A patch of hydrophobic side chains and exposed loop backbone, bordered by charges of both signs, asks a binder to combine nonpolar packing with well-placed polar groups. That was the problem posed by this site on the delta subunit of pyruvate ferredoxin/flavodoxin oxidoreductase from Thermoprotei. All structures and binding outcomes described here were computed predictions, not measurements.

The target sequence was: MSGTASKLLAKPVVGAVAAGSWRTERPVVDMSKCRLCGVCWLYCPDGVIEIDEDARLVKIDYDYCKGCGVCAAECPFKAISMVREHE

The starting binder, a nanobody, was: QVQLVESGGGLVQAGGSLRLSCAASGITSSIYFMAWYRQDPGKQRALVARINLIGRPRYDDSVKGRFTISRDNAKNTVHLQMNSLKPEDTAVYYCNAEDAYYYPDYWGQGTQVTVSS

Here is the predicted structure of the unmutated complex.
């Protein structure tokens, strides 16, 4: 059997923001400021952040991110900002 | 005042092991990174190992598989387990910490590690 049967078919939760069907903002990481400290991983309630020390990257799984903004608020290096998805 | 105190250095034969320890005191906030650097006379300090707040380590290629960095966030301590030591590991080893404020890097006084052949 191919991996297709085990593929997770998940989409962002419709209505993650009370007024709309869409996430209104998403976190964006400025890698010139990020120090890979791990605070954002620690505090993400959705568990969608990966810290890849070897590649020097922070990865966010936007399929499951609800756009709560905790990572941006807690980043001690101000490396994460919330950017509007769509009007 | 923040102080870093290293211990565990000394003289050891090639193939041997040492465990370095560093305790940070005077810290009132999270230490986001702790690290070990080493310095040969007349050269710049070079990163040996670094560990972030959540315990993810990074190593210089020359020590991978032989050295292990670990930290205890409750005690603000960092350790370097050095196995399979080689004469080229001979250096002064310095503890480094970076807290919640960008400009203060804190450094220990250094501990000598000497590996005899």
């Amino acid at each position: 059997m191919s991996g297709t049967a085990s593929k997770l078919l998940a989409k962002p939760v419709v209505g993650a923001v009370a007024a709309g069907s869409w996430r209104t903002e998403r976190p964006v990481v400025d890698m010139s400021k990020c120090r890979l400290c791990g605070v954002c991983w620690l505090y993400c309630p959705d568990g969608v952040i990966e810290i890849d020390e070897d590649a020097r990257l922070v990865k966010i799984d936007y399929d499951y991110c609800k756009g709560c903004g905790v990572c941006a608020a807690e980043c001690p290096f101000k490396a994460i900002s919330m950017v509007r998805e769509h009007e | 005042q923040v102080q870093l105190v290293e211990s565990g250095g000394g003289l050891v034969q090639a193939g041997g092991s040492l465990r370095l320890s560093c305790a940070a005191s005077g810290i009132t906030s999270s230490i986001y990174f702790m690290a070990w650097y080493r310095q040969d006379p007349g050269k710049q300090r070079a990163l040996v190992a670094r560990i972030n707040l959540i315990g993810r380590p990074r190593y210089d290629d020359s020590v991978k598989g032989r050295f292990t960095i670990s930290r205890d966030n409750a005690k603000n301590t960092v350790h370097l387990q050095m196995n399979s030591l080689k004469p080229e590991d001979t250096a002064v080893y310095y503890c480094n910490a970076e807290d919640a404020y960008y400009y203060p890097d804190y450094w220990g006084q250094g501990t000598q590690v000497t590996v005899s052949s």

Residues are numbered sequentially along each chain, without an antibody numbering scheme. In the binder's first recognition loop, CDR1, Y32 and F33 lay against the target around C37 and F77. From CDR2, N52, L53 and R56 hydrogen-bonded to target backbone and I54 rested on target G38 and W41, while R50 and R58 each sat near a target arginine. In CDR3, E98 formed a salt bridge with target R35. Each candidate was made from, and compared with, the current lead, initially this starting design.

The first candidate replaced I with V at position 54, where isoleucine touched target G38 and W41. This was predicted to impair binding severely, and the starting design was kept. No reliable bound arrangement emerged. Valine is just one carbon smaller, so the fit against the tryptophan may have been sensitive to small losses of volume.

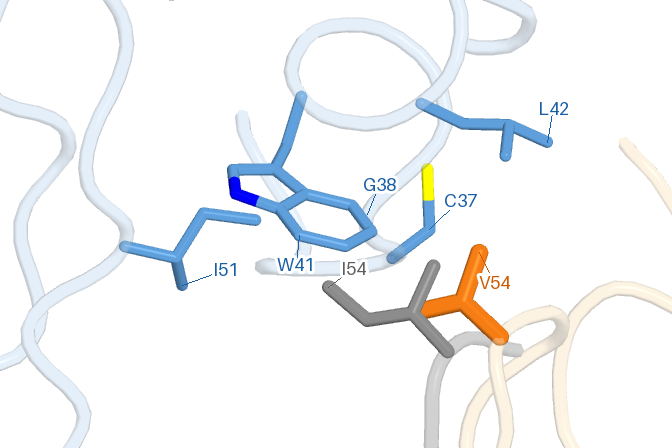
I to V at position 54 near target G38 and W41, with the old side chain in gray, the new one in orange and target residues in blue. Only one of the repeated predictions is pictured each time, with dashes for its possible hydrogen bonds; the text follows the consensus of the predictions, so the two can differ.

The next candidate combined Y to H at position 32 with E to Y at position 98. The tyrosine had contacted target C37, V39, P76 and F77, and the glutamate had paired with target R35. Predicted binding was greatly impaired, and the binder could not be placed with confidence. Losing either the charge pair or the tyrosine's broad ring could have been responsible.

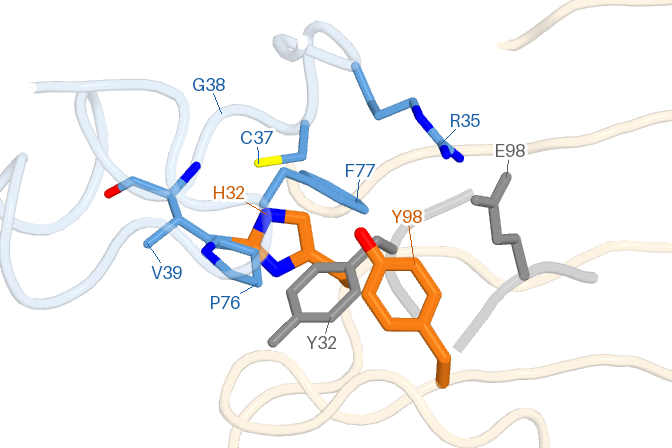
Y to H at position 32 and E to Y at position 98, with target R35, V39, P76 and F77.

N to W at position 52 changed an asparagine that hydrogen-bonded to the backbone of target L36 and lay against C37. The replacement was predicted to impair binding heavily. It left no trustworthy complex to inspect, but a bulky indole probably could not occupy the place of a small amide so close to the target's main chain.

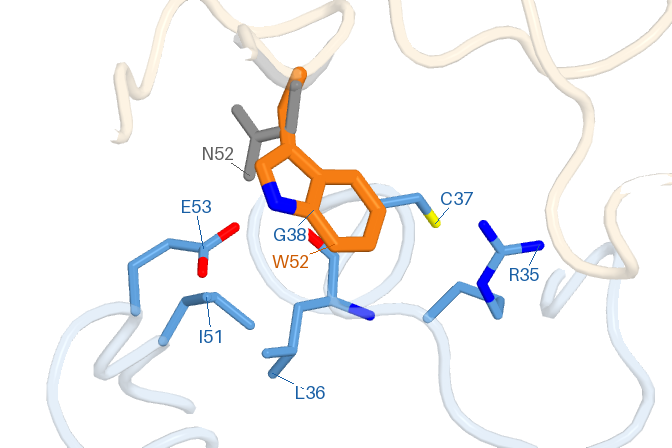
N to W at position 52, overlaid on the earlier design's pose, near target L36, C37 and G38.

R to M at position 56 removed a binder arginine that hydrogen-bonded to the backbone of target I51. This was predicted to improve binding, and the candidate became the current lead. Methionine packed against target I51 and E53. Its flexible, neutral chain may have suited that surface better, while also thinning the positive charge on a loop that approached target arginines.

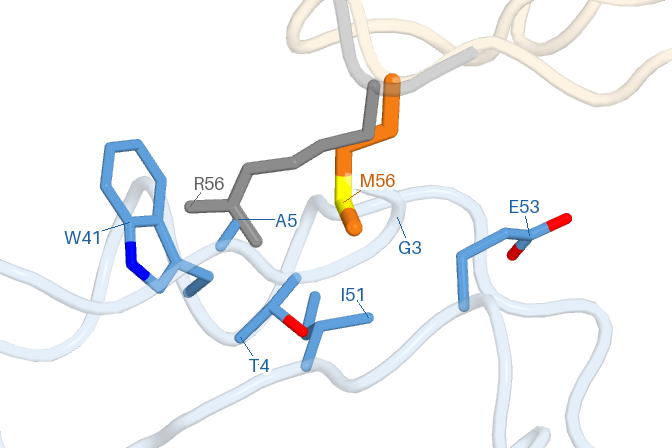
R to M at position 56, with target W41, I51 and E53.

With M56 in place, I to V at position 54 was tried again, the isoleucine still resting on target G38 and W41. The prediction was for impaired binding, so isoleucine stayed. This time a complex could be examined, and valine touched the same target residues. It presumably filled the space less well, since having the same neighbors does not guarantee equally close packing.

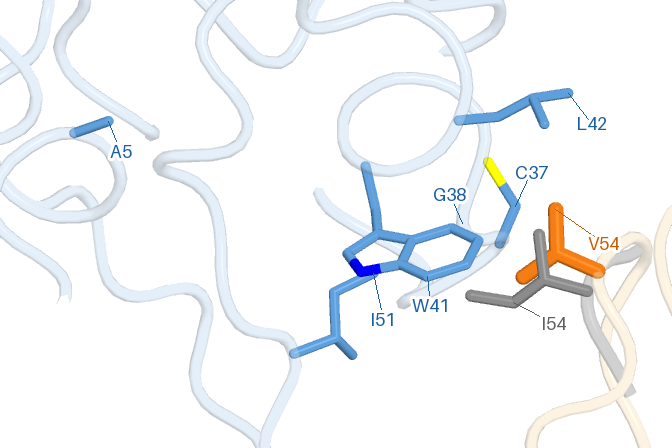
I to V at position 54, with target G38, W41 and L42.

Another candidate carried Y to R at position 32 and L to R at position 53. In the current lead, Y32 touched target V39 and P76, and L53 shared a backbone hydrogen bond with target C37. Together the replacements were predicted to impair binding sharply, with no dependable pose. Added positive charges were plausibly unwelcome beside this largely nonpolar patch.

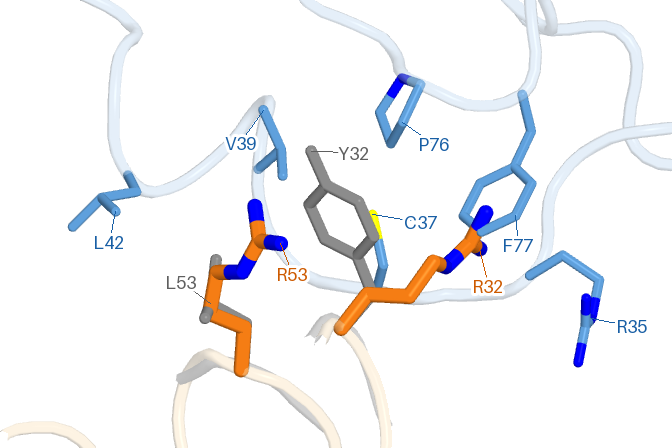
Y to R at position 32 and L to R at position 53, overlaid on the earlier design's pose, near target C37, V39 and P76.

F to L at position 33 came with N to L at position 52. The phenylalanine had covered target R35, L36, C37 and F77, while the asparagine bonded to the L36 backbone and touched C37. A large impairment of binding was predicted, and the binder's placement became uncertain. Leucine resembles asparagine in shape, but its side chain cannot hydrogen-bond, a possible cause that this pairing could not isolate.

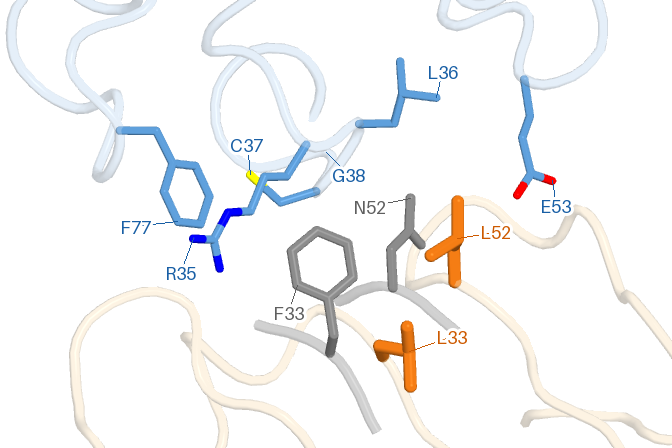
F to L at position 33 and N to L at position 52, with target R35, L36, C37 and F77.

Y to E at position 32 put an acid where the ring had met target V39 and P76. Binding was predicted to be impaired. The glutamate reached target C37, P76 and F77, but none of these offered a countercharge, so its carboxylate probably gave up contact with water for little return.

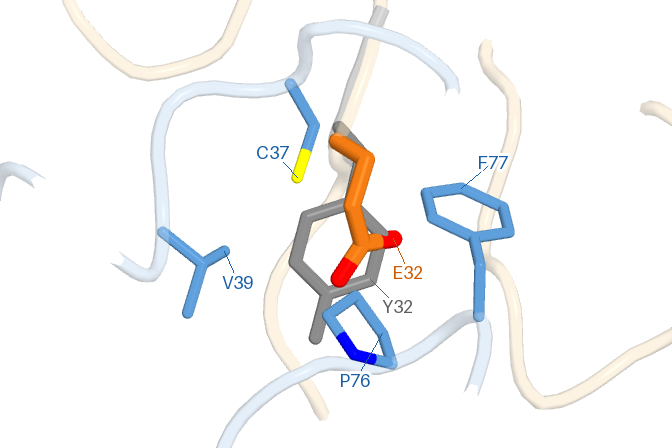
Y to E at position 32, with target C37, V39, P76 and F77.

F to Y at position 33 added a hydroxyl to the ring lying on target R35, L36, C37 and F77. That addition was predicted to impair binding drastically. No convincing complex formed, which suggested that the site lacked either room or a hydrogen-bonding partner for the hydroxyl.

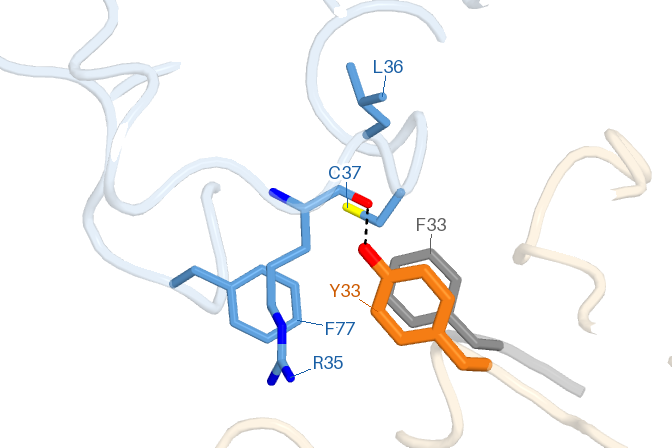
F to Y at position 33, with target R35, L36, C37 and F77.

Y to H at position 32 was then paired with I to F at position 54, altering the contacts with target V39 and P76 and with target G38 and W41, respectively. Modelled binding was strongly impaired, and the pose was unresolved. Histidine may have been too polar or phenylalanine too bulky, but their effects could not be separated.

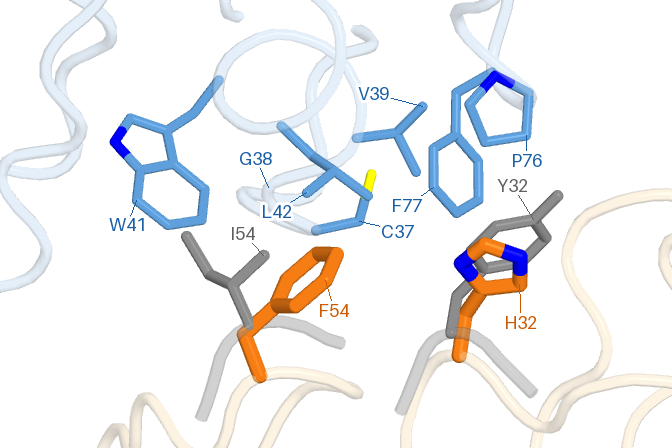
Y to H at position 32 and I to F at position 54, with target G38, V39, W41 and P76.

R to M at position 58 replaced an arginine that lay against target E53 and near the like charge of target R56. This was predicted to impair binding. Methionine packed on target R56 but no longer met E53. Removing a repulsion apparently did not make up for losing a positive charge near the target's acidic group.

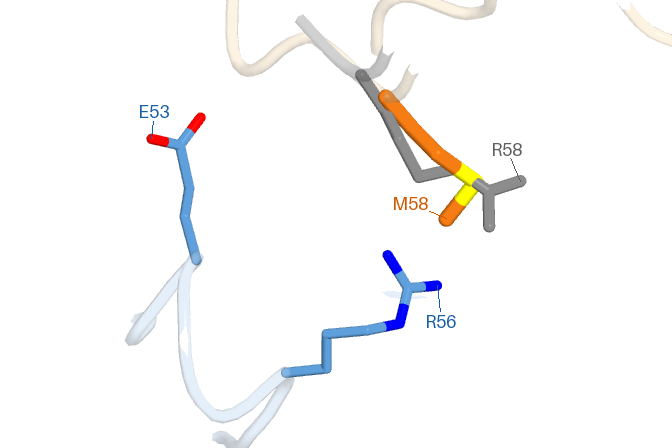
R to M at position 58, with target E53 and R56.

N to S at position 52 and E to D at position 98 shortened the side chains that bonded to the target's L36 backbone and paired with its R35. The combination was predicted to impair binding severely and gave no reliable complex. Both replacements preserved chemical character, so one or both interactions may have depended on exact reach.

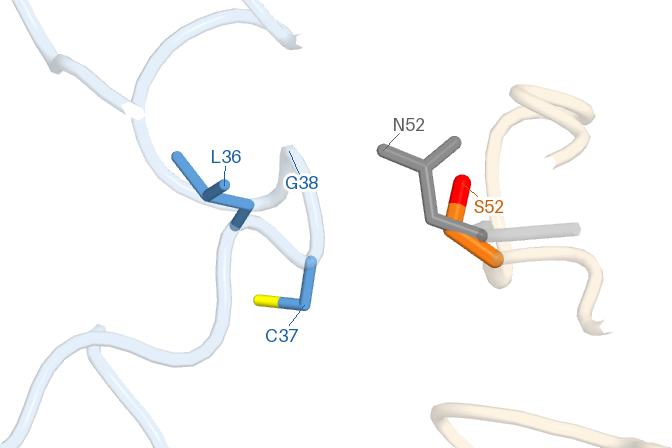
N to S at position 52, with target L36, C37 and G38.

Y to V at position 101 altered a CDR3 residue that had no consistent contact with the target. Predicted binding was essentially unchanged, and the current lead kept its tyrosine. Valine found no lasting contact either, which probably explained the indifference.

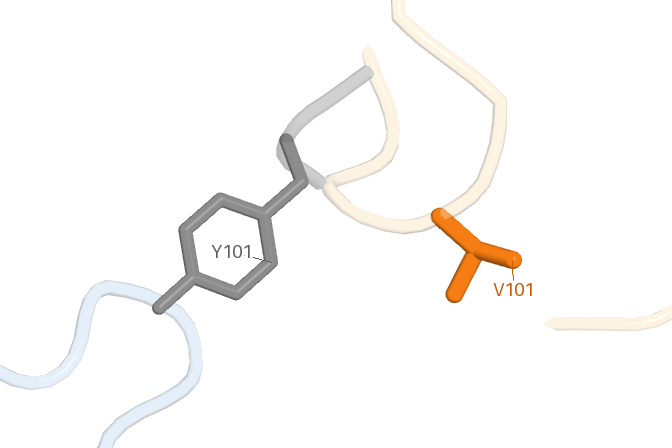
Y to V at position 101, with the old binder overlaid on the new pose and no target residue near enough to draw.

F to L at position 33 returned, now alongside L to F at position 53. The old F33 lay on target R35, L36, C37 and F77, whereas L53 contributed a backbone hydrogen bond to C37. The pair was predicted to improve binding, and both replacements joined M56 in the current lead.

L33 kept contact with target R35 and C37, while F53 preserved the backbone bond and added packing on target V39 and L42. Binder R50 also lost its close approach to the charge of target R35, instead hydrogen-bonding to that residue's backbone and forming a salt bridge with target E53. The gain could have come from the added nonpolar coverage, the new R50 interactions or both. Leucine was evidently acceptable at position 33 in this setting, which cast more suspicion on the earlier leucine at position 52.

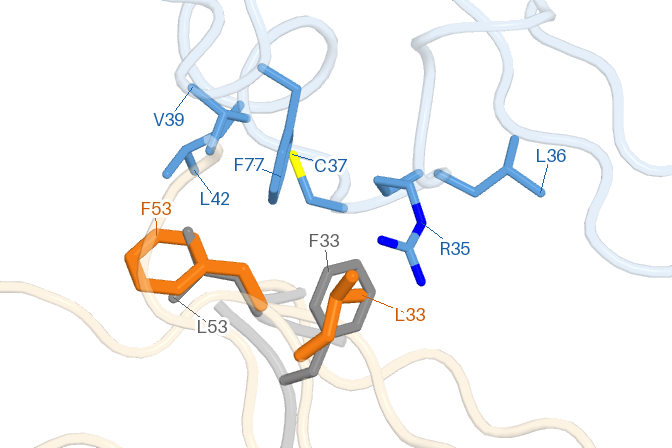
F to L at position 33 and L to F at position 53, with target R35, C37, V39 and L42.

R to D at position 50 was combined with Y to H at position 102. The arginine held the target's R35 backbone and E53, though it sat near target R56, and the tyrosine had no stable contact. The computed result was a major impairment of binding, with no credible pose. Placing an acid near target E53 was the likelier cause, although the histidine was not tested alone.

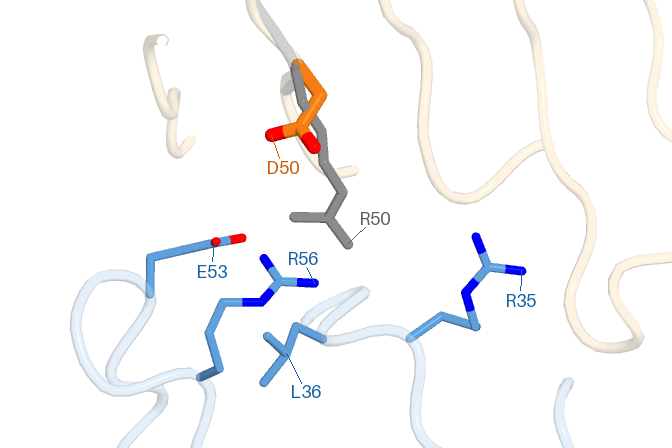
R to D at position 50, overlaid on the earlier design's pose, near target R35, L36, E53 and R56.

D to A at position 99 removed a CDR3 carboxylate that made no persistent contact with the target. The replacement was predicted to improve binding and was carried into the current lead. Alanine itself only grazed target F77, but binder Y101 gained a backbone-to-backbone hydrogen bond with target P76, and binder R50 gained a bond to the backbone of target L36. The benefit was probably indirect, with a small neutral residue letting the loop settle nearer a nonpolar surface.

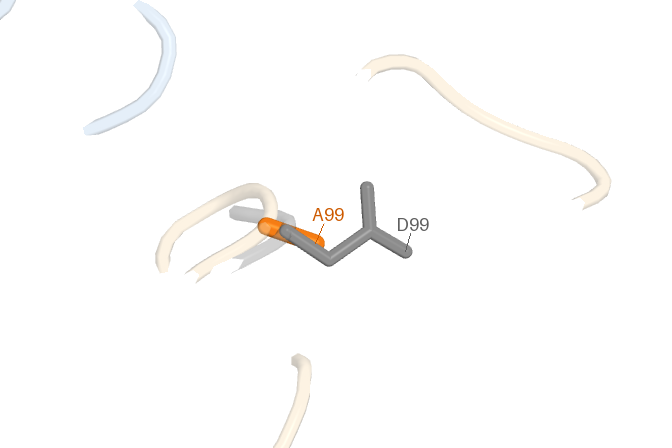
D to A at position 99, with no target residue near enough to draw.

M to V at position 56 shortened the side chain spanning target I51 and E53. Impaired binding was predicted, so methionine remained. Valine touched E53 but not I51, and the bond from binder R50 to the target's L36 backbone disappeared. Hydrophobic character alone seemed insufficient here without methionine's length and flexibility.

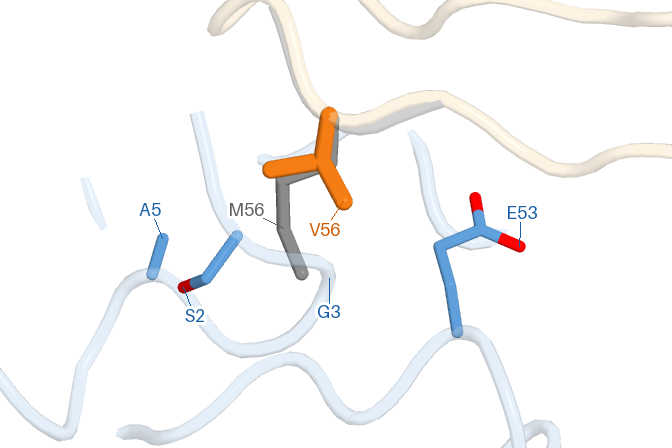
M to V at position 56, with the old binder overlaid on the new pose, near target S2, G3, A5 and E53.

R to H at position 50 replaced the arginine that now linked the backbone of target R35 and L36 with the side chain of E53. It was predicted to impair binding. Histidine retained only a hydrogen bond to target E53. Being shorter and mostly neutral, it presumably could not match a guanidinium group that donates hydrogen bonds in several directions while carrying a charge.

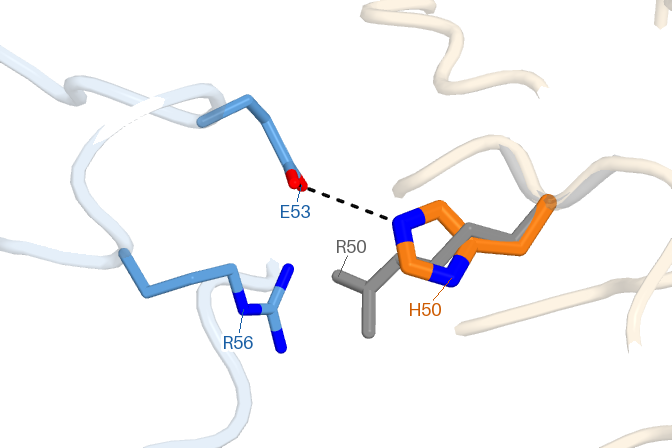
R to H at position 50, with the old binder overlaid on the new pose, near target E53 and R56.

I to A at position 54 was tried with R to K at position 58. The isoleucine sat on target G38 and W41, while the arginine lay against target E53 and R56 and formed a salt bridge with the former. Predicted binding was greatly impaired. Alanine touched target G38, W41 and L42, and lysine still touched E53 but paired with target D54 instead. Binder R50 lost its bond to target L36 and came near target R56, while binder M56 exchanged target E53 for W41. The loop may have shifted to fill the vacated space, disturbing its polar contacts, though neither replacement could be blamed alone.

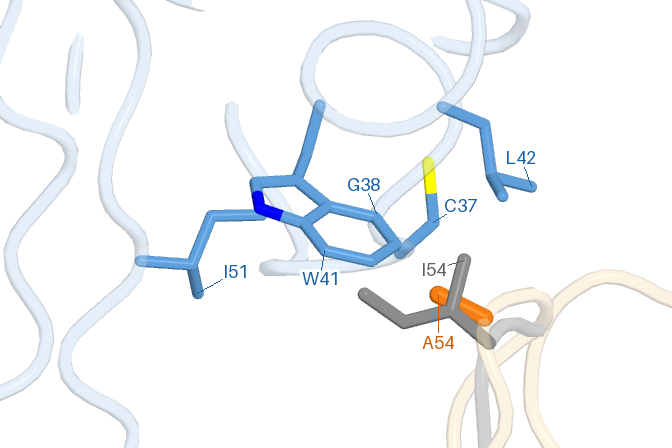
I to A at position 54, with target G38, W41 and L42.

The best design overall therefore carried F to L at position 33, L to F at position 53, R to M at position 56 and D to A at position 99. Together these were predicted to improve binding greatly over the start, with moderate confidence in the modelled interface.

Its sequence was: QVQLVESGGGLVQAGGSLRLSCAASGITSSIYLMAWYRQDPGKQRALVARINFIGMPRYDDSVKGRFTISRDNAKNTVHLQMNSLKPEDTAVYYCNAEAAYYYPDYWGQGTQVTVSS

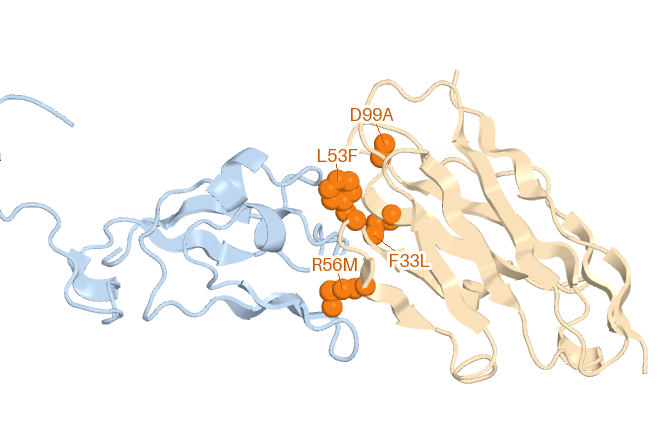
The whole final complex, with the target in pale blue, the binder in pale orange and side chains that differ from the start as orange spheres.

The predictions favored a binder that held the target's loop from R35 to C37 with precisely placed polar groups. Binder R50 bonded to that backbone and paired with target E53, N52 bonded to the target's L36 backbone, and the main chain of residue 53 met target C37. Binder R58 also paired with target E53, and E98 with target R35, although E98 was never varied alone.

Around these, the predictions favored nonpolar side chains of particular sizes: Y32 on target V39, P76 and F77, I54 on target G38 and W41, the long M56 reaching target I51, and L33 together with F53, whose ring covered target V39 and L42. A small neutral residue at binder position 99 accompanied CDR3 contacts from A100 and Y101 along target P76 to K78. The replacements to avoid, on this computed evidence, were those that put charge at position 32, a hydroxyl on the ring at 33 or bulk at 52, shortened the nonpolar side chains at 54 or 56, or gave up the arginines at 50 and 58.